Designing a minibinder against a RimI-like acetylase

A glutamate stands out at this binding site, its negative charge set on a helix with a leucine one turn before it and an arginine one turn after. It belongs to the target, a ribosomal protein S18 acetylase RimI-like enzyme from Hyphomicrobiales.

Target sequence: MEYLKATPEHDDILITHYLAIWNSYGTPPDHICFDARLKVHRFIEEGRQSRELATFIALDGATAAGSVSCQVHLSPYPDVLRQDVHKRGYIWSVFVEPAYRRQGISRLLTQLAVEHLRSVGCTAVVLHASEAGQPVYASLGFKPATEMRLTFGETSSEA

Starting binder, 63 residues: SEAQRQEMKQILFDVLDNLAEEMKELMRQAKTASPAEREEKERLFAVKAEIYKELMEMLKKLQ

Predicted structure:
Amino acid sequence: MEYLKATPEHDDILITHYLAIWNSYGTPPDHICFDARLKVHRFIEEGRQSRELATFIALDGATAAGSVSCQVHLSPYPDVLRQDVHKRGYIWSVFVEPAYRRQGISRLLTQLAVEHLRSVGCTAVVLHASEAGQPVYASLGFKPATEMRLTFGETSSEA
Amino acid sequence: SEAQRQEMKQILFDVLDNLAEEMKELMRQAKTASPAEREEKERLFAVKAEIYKELMEMLKKLQ
């Protein structure tokens, strides 16, 4: 198993893994935008330029066994605190191919992402954990935080 | 590519240094912690030590 930091040549892996996360939630195909791959590609390009976006990939030869993507988190509210005491990083994509699960791959990839965010000055790292991922993140020292959600409808395409 | 390999080696050196400092800090904090806090710090130390070992093996494969 080889681990590397992604370059633009790996963008198809990042895009495919991110969309696989939505598929794993049972997301109806018609809820996904027709241009979803282009949207993810542009998000990645912009993120590398302006949000310290990085992805770490686990490779088994030519096979992408898993990936983790992260960036500096942009607040949806005025950012009035100094960066040296408040700069959040966000892990937004954690995926390991089914055949490679329960081998510690996501834990190693997540650790690499956490250290990238530390190296760019983040004071904390935030993510939205799936139920399956929660024990992995807890083992790394993540603690639960509360998000409150109100849904306007019978069904949601939320994680 | 060789550039990707060299970048990953530098990342691993930095990660290992940071892990070592975190593990030292956990041990210092555990000495004065309550029993419940000590148990949590020792658990986190054990996980970080395991990760340190795995990252060292990763670095050796890149040499």

All structures and binding outcomes here are computational estimates, and none has been measured.

The glutamate is target E115, and its helix also carries R107, L108, Q111, L112, H116 and R118. Target Y3 and F56 lie on nearby strands, and A138 to G141 run from another helix into a loop. The binder lays two helices across this surface. Each variant is made from the best design so far, called the template.

Variant 1. The changes are V15Y+R43E+E54Q. On the binder's first helix, V15 rests against target E115. On its second, R43 grazes target A138 and S139, while E54 forms a salt bridge with target R107 and touches L108. Of the two, template and variant, the template is predicted to be by far the better binder. The variant cannot be placed reliably on the target. Crowding by tyrosine or loss of the salt bridge could be responsible, but the effects cannot be separated.

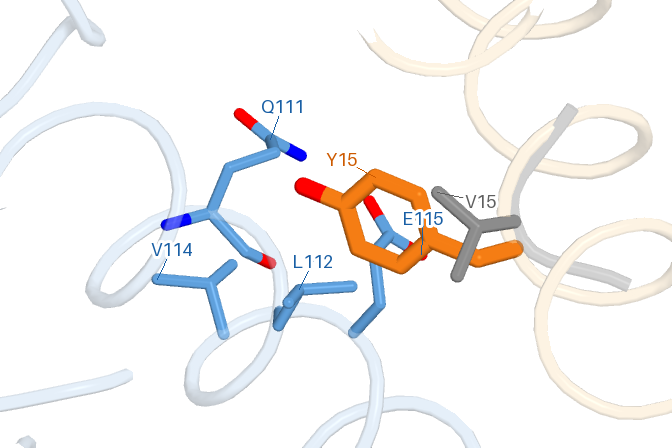
V15Y is laid onto the template's pose near target Q111, L112, V114 and E115, with the old side chain gray, the new one orange and target residues blue. Throughout, dashed lines are the polar contacts of just the one model drawn; the discussion ignores those that don't recur across predictions.

Variant 2. M8L+I11W+I51V alters hydrophobic residues on both helices. Binder M8 contacts target Y3, L4 and L112, I11 meets target K5 and F56, and I51 lies against target R107 and Q111. If you make these changes, predicted binding goes down. No dependable bound arrangement emerges. All three positions stay hydrophobic, which suggests a problem of shape.

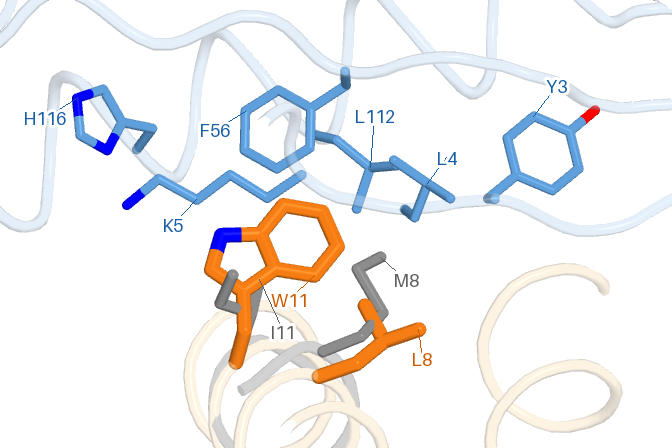
M8L and I11W are overlaid on the template's pose beside target Y3, L4, K5, F56 and L112.

Variant 3. E22K reverses the charge of a first-helix residue that forms a salt bridge with target R118. With E22K, the binder is expected to bind the target less avidly. Its position on the target becomes uncertain. The likely reason is that lysine brings a positive charge toward the arginine, replacing attraction with repulsion.

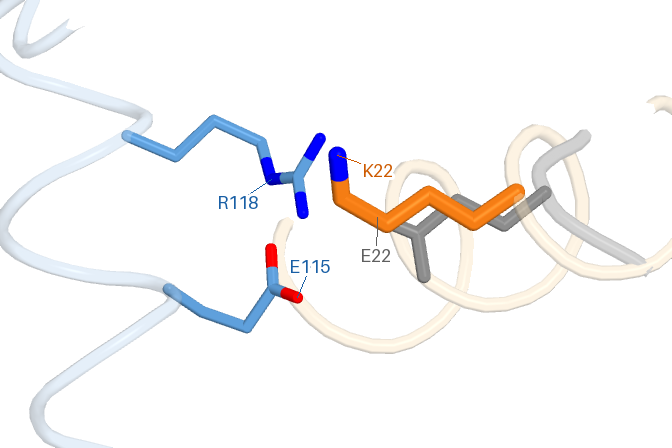
E22K is laid onto the template's pose next to target E115 and R118.

Variant 4. L44I moves the branch point of a second-helix side chain that only brushes target S139, L140 and G141. Between the template and the L44I variant, the better predicted binder is the template. The variant has no trustworthy docked structure, and leucine's faint contacts do not explain the loss.

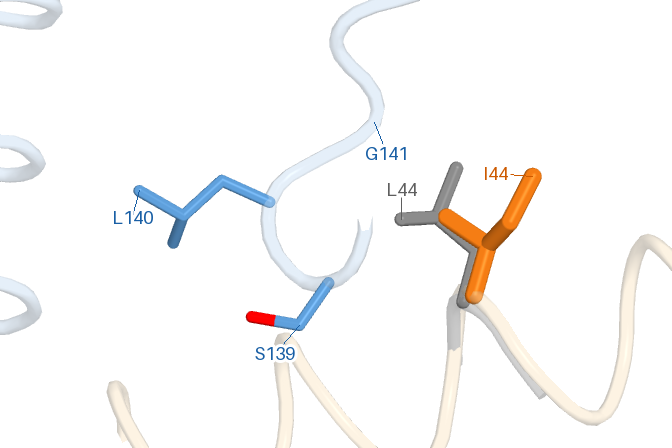
L44I is overlaid on the template's pose by target S139, L140 and G141.

Variant 5. The changes are V15A+A20S+L44I. Binder V15 leans on target E115, A20 has no lasting contact, and L44 skims target S139 to G141. Make these changes and computed binding rises sharply, so this variant becomes the template. A15 still touches target E115, and I44 settles against target G141. Binder V47 gains contact with target R107, and binder K48 now hydrogen-bonds to target Q111 and the backbone of L140. Perhaps the smaller alanine lets the helices seat more closely, but no single change can take the credit. L44I alone is unfavorable, so a change that fails by itself can still be part of a better combination.

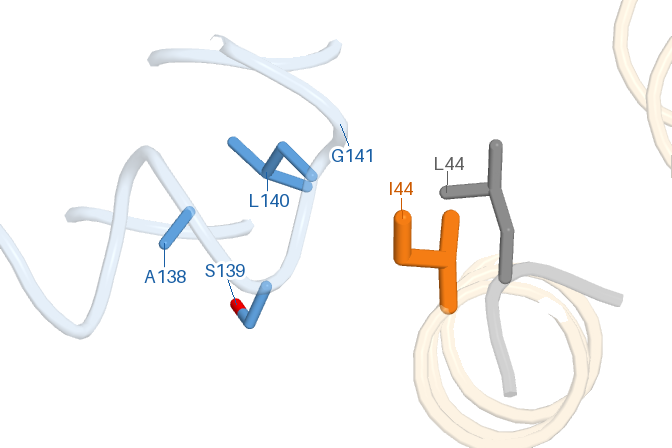
L44I is shown with target A138, S139, L140 and G141.

Variant 6. M8E+A15L+E22D runs along the first helix. M8 sits against target Y3, L4 and L112, A15 touches target E115, and E22 pairs with target R118 while lying near the like charge of E115. With these changes, the binder is predicted to bind far less avidly. No reliable complex results. A charge among hydrophobic neighbors at position 8 and renewed bulk at 15 are both plausible causes.

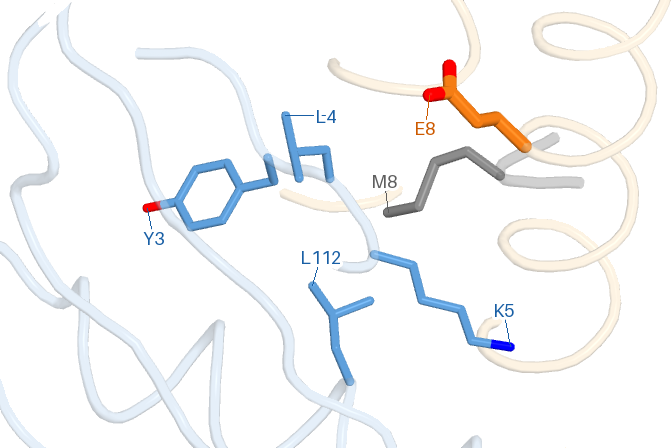
M8E is laid onto the template's pose among target Y3, L4, K5 and L112.

Variant 7. In I11F+F13R+E22D, the outgoing I11 contacts target K5 and F56, F13 has no steady partner, and E22 bridges to target R118. Of the two designs, the variant is the better predicted binder, and it becomes the template. F11 reaches target F56, L112, E115 and H116, and D22 keeps the salt bridge. Binder L19 gains contact with target Q111, while binder Q4 and E7 lose their contacts with target T7 and K5. The aromatic ring may fill its patch well enough to outweigh those losses, though the other changes could contribute.

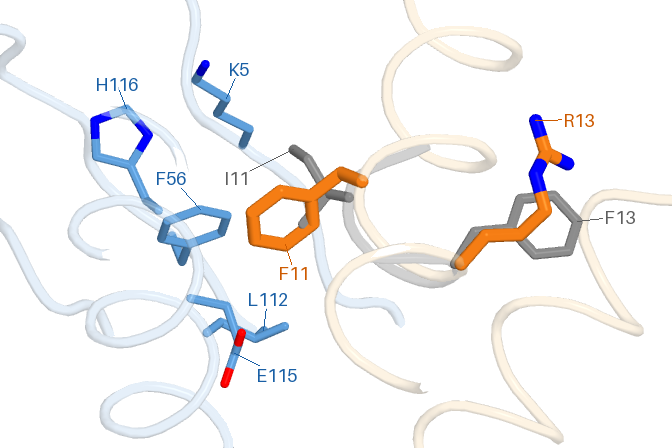
I11F and F13R are shown with target K5, F56, L112, E115 and H116.

Variant 8. The changes are L12S+E54D+L55K. Binder L12 makes no consistent contact, E54 now touches only target L108, and L55 lightly brushes target L108 and L112. If you make them, modelled binding drops steeply. The variant finds no convincing placement. Replacing both leucines with polar residues may weaken the binder's own core, and lysine may suit the nearby target leucines poorly.

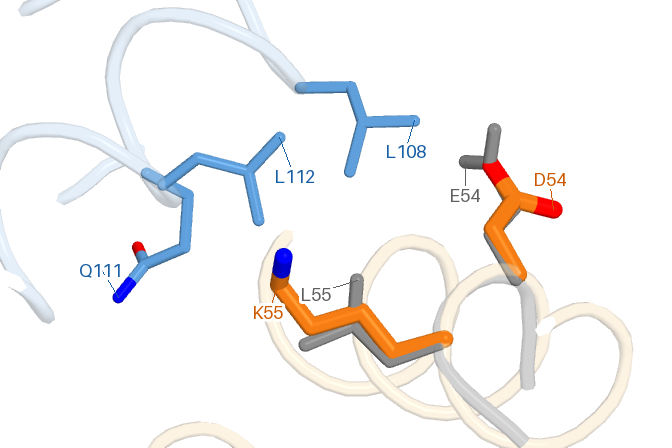
L55K and E54D are overlaid on the template's pose near target L108, Q111 and L112.

Variant 9. L12M+D22N+M58F replaces L12, which has no steady contact, D22, which pairs with target R118, and M58, which rests on target Y3 from late in the second helix. With this set, the binder is expected to hold the target much less tightly. M12 grazes target L112, F58 meets target E2 and Y3, and some packing appears elsewhere, but N22 has no stable partner. Loss of the salt bridge is a likely cause, consistent with E22K.

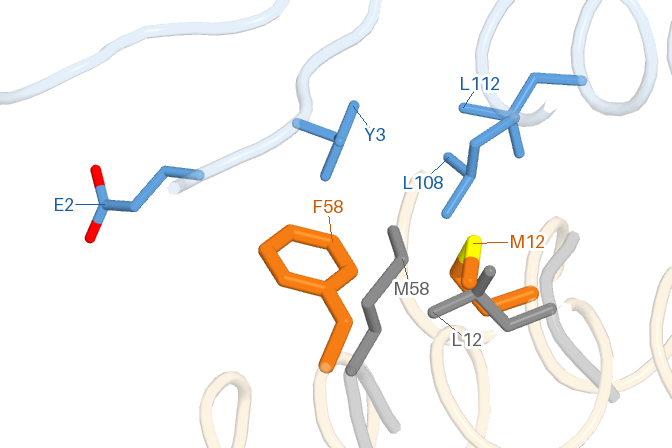
M58F and L12M are shown with target E2, Y3, L108 and L112.

Variant 10. The changes are F11L+N18D+E54R. F11 covers target F56, L112, E115 and H116, first-helix N18 hydrogen-bonds to target E115 and leans on R118, and E54 touches target L108. Of template and variant, the predictions favor the template. L11 and R54 keep the same partners. D18 gains a salt bridge with target R118 but trades the hydrogen bond for a like charge beside E115, and binder L19 and K48 let go of target Q111. Repulsion and those lost contacts may outweigh the new bridge.

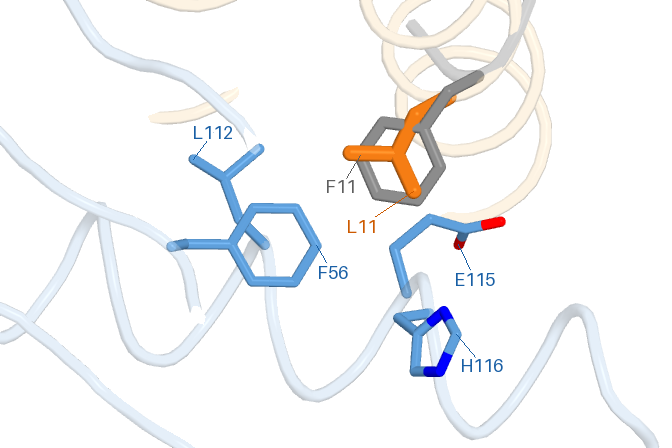
F11L is shown with target F56, L112, E115 and H116.

Variant 11. N18Y replaces only the asparagine that hydrogen-bonds to target E115 and touches R118. Make this change and predicted binding falls. Y18 still lies against target R118, and binder E7 regains its salt bridge with target K5, but the hydrogen bond to E115 is gone. This suggests that a short side chain able to donate to that glutamate is worth more here than a ring.

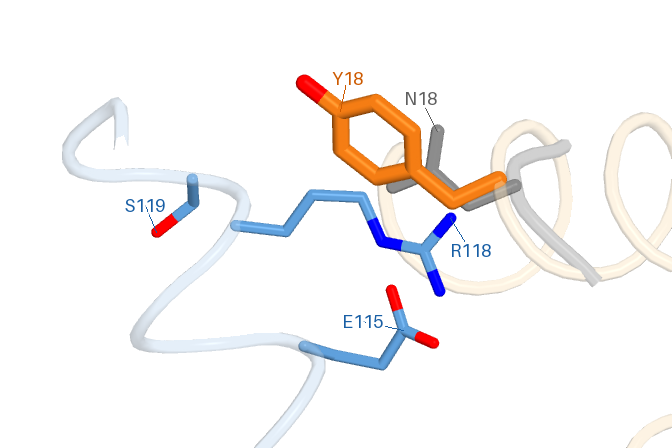
N18Y is shown with target E115, R118 and S119.

Variant 12. I44F puts an aromatic ring where isoleucine rests on target G141. With I44F, the binder is computed to bind less avidly. F44 touches both target S139 and G141, but binder K48 loses its hydrogen bonds to target Q111 and the L140 backbone, and binder L19 leaves Q111. The larger side chain probably props the binder away from these partners.

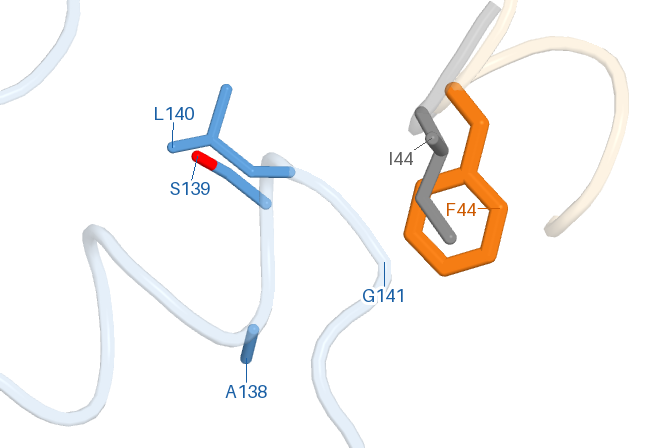
I44F is shown with target A138, S139, L140 and G141.

Variant 13. A33G+P35G+E39K alters the binder's connecting loop and the early part of its second helix, where none of these residues steadily touches the target. Neither design is predicted to be the better binder, and the template stays. The new residues also make no lasting contact, which presumably explains the tolerance.

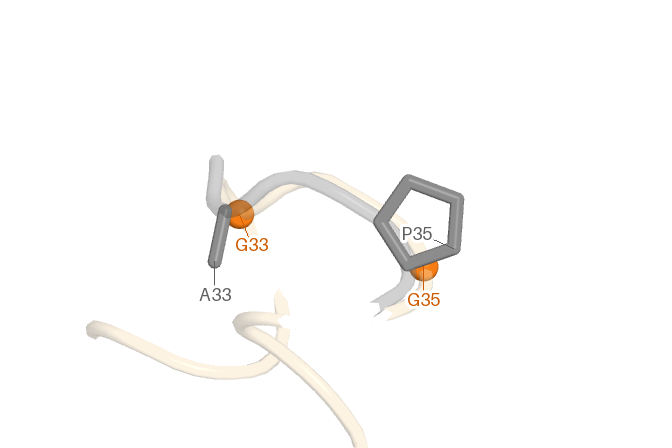
A33G and P35G are shown, with no target residue close enough to draw.

Variant 14. A15N+N18W+E54Y enlarges A15, which touches target E115, N18, which hydrogen-bonds to E115 and contacts R118, and E54, which meets target L108. If you make these changes, expected binding falls a long way. N15 stays on target E115, W18 spreads over target E115, R118 and S119, and Y54 reaches target Y3 and L108. However, the hydrogen bond from position 18 disappears, binder L19 and K48 lose target Q111, and K48 no longer packs against target L140. The added bulk may keep the helices from seating.

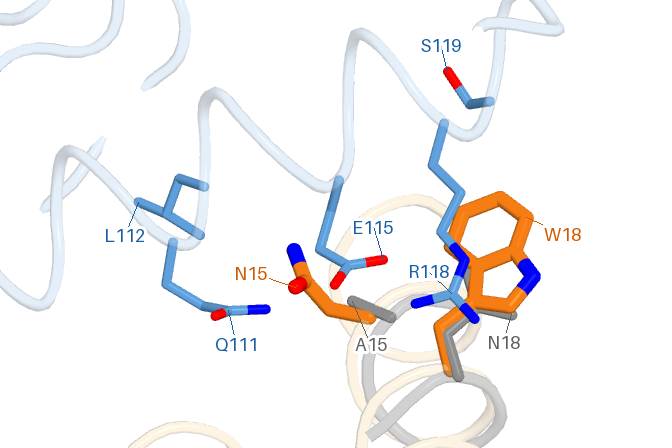
N18W and A15N are shown with target Q111, L112, E115, R118 and S119.

Variant 15. E54V replaces the glutamate lying against target L108. With E54V, the binder is predicted to bind more avidly, and this variant becomes the template. V54 touches the same leucine, and no other contacts change. A small nonpolar side chain probably suits that neighbor better than a glutamate that no longer pairs with target R107.

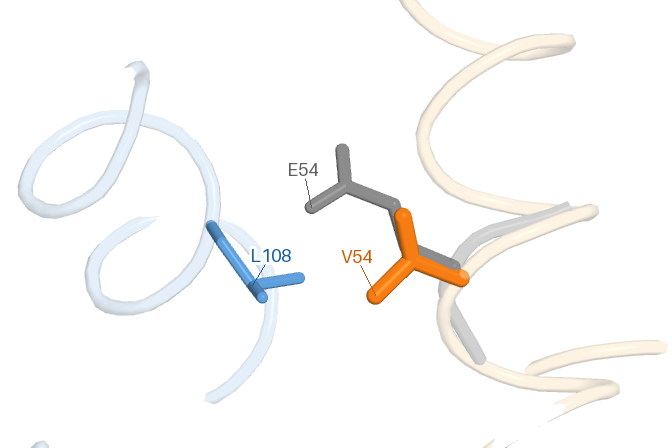
E54V is shown with target L108.

Variant 16. I44H+I51Y+L55I changes the second helix, where I44 contacts target G141, I51 lies on target Q111, and L55 skims target L108 and L112. Of the two, the template is much the better predicted binder. The variant cannot be docked with any certainty. Rings at positions 44 and 51 may crowd the interface, as I44F appears to, but no change is isolated.

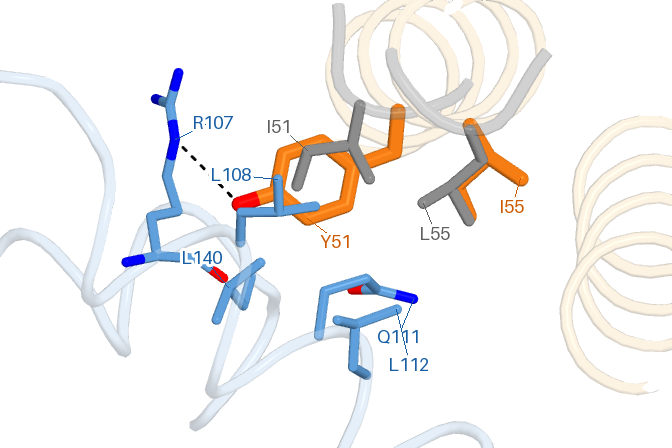
I51Y and L55I are laid onto the template's pose near target R107, L108, Q111, L112 and L140.

The best design overall is variant 15, which carries I11F+F13R+V15A+A20S+E22D+L44I+E54V. It is predicted to bind far better than the starting binder, and its interface is modelled with confidence.

Final sequence: SEAQRQEMKQFLRDALDNLSEDMKELMRQAKTASPAEREEKERIFAVKAEIYKVLMEMLKKLQ

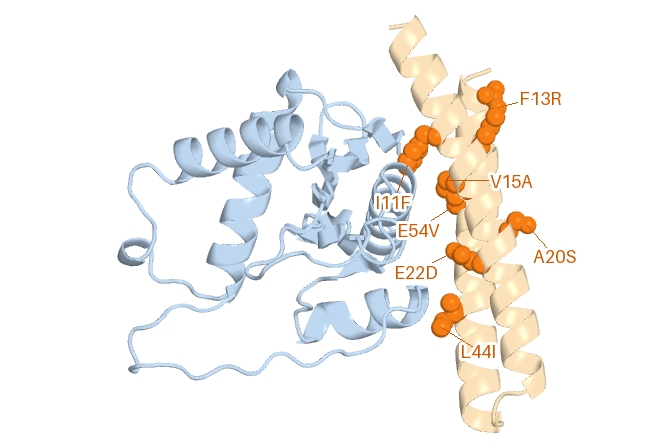
The whole final complex shows the target in pale blue and the binder in pale orange, with side chains that differ from the start as orange spheres.

On the binder's first helix, the predictions favor side chains arranged around target E115. Position 18 does best with a short hydrogen-bond donor for that glutamate, and position 22 with an acid to pair with target R118. The favored design also has phenylalanine at 11, against target F56, L112 and H116, and a small alanine at 15, although neither is tested alone.

On the second helix, the predictions favor a compact hydrophobic residue at 54 against target L108, and isoleucine over a ring at 44 beside target G141. Binder V47, I51 and M58 supply further packing, and binder E50 pairs with target R107. Binder K48, which hydrogen-bonds to target Q111 and the L140 backbone, is worth watching along with binder L19, because both lose Q111 in several weaker variants without being changed themselves.

The predictions argue against removing the negative charge at 22, putting bulky residues at 15, 18 or 44 and, more tentatively, placing charges beside the target's leucines. They tolerate the changes tried around the binder's loop. Extra contacts from a large side chain do not appear to repay the loss of well-placed hydrogen bonds or the salt bridge to target R118.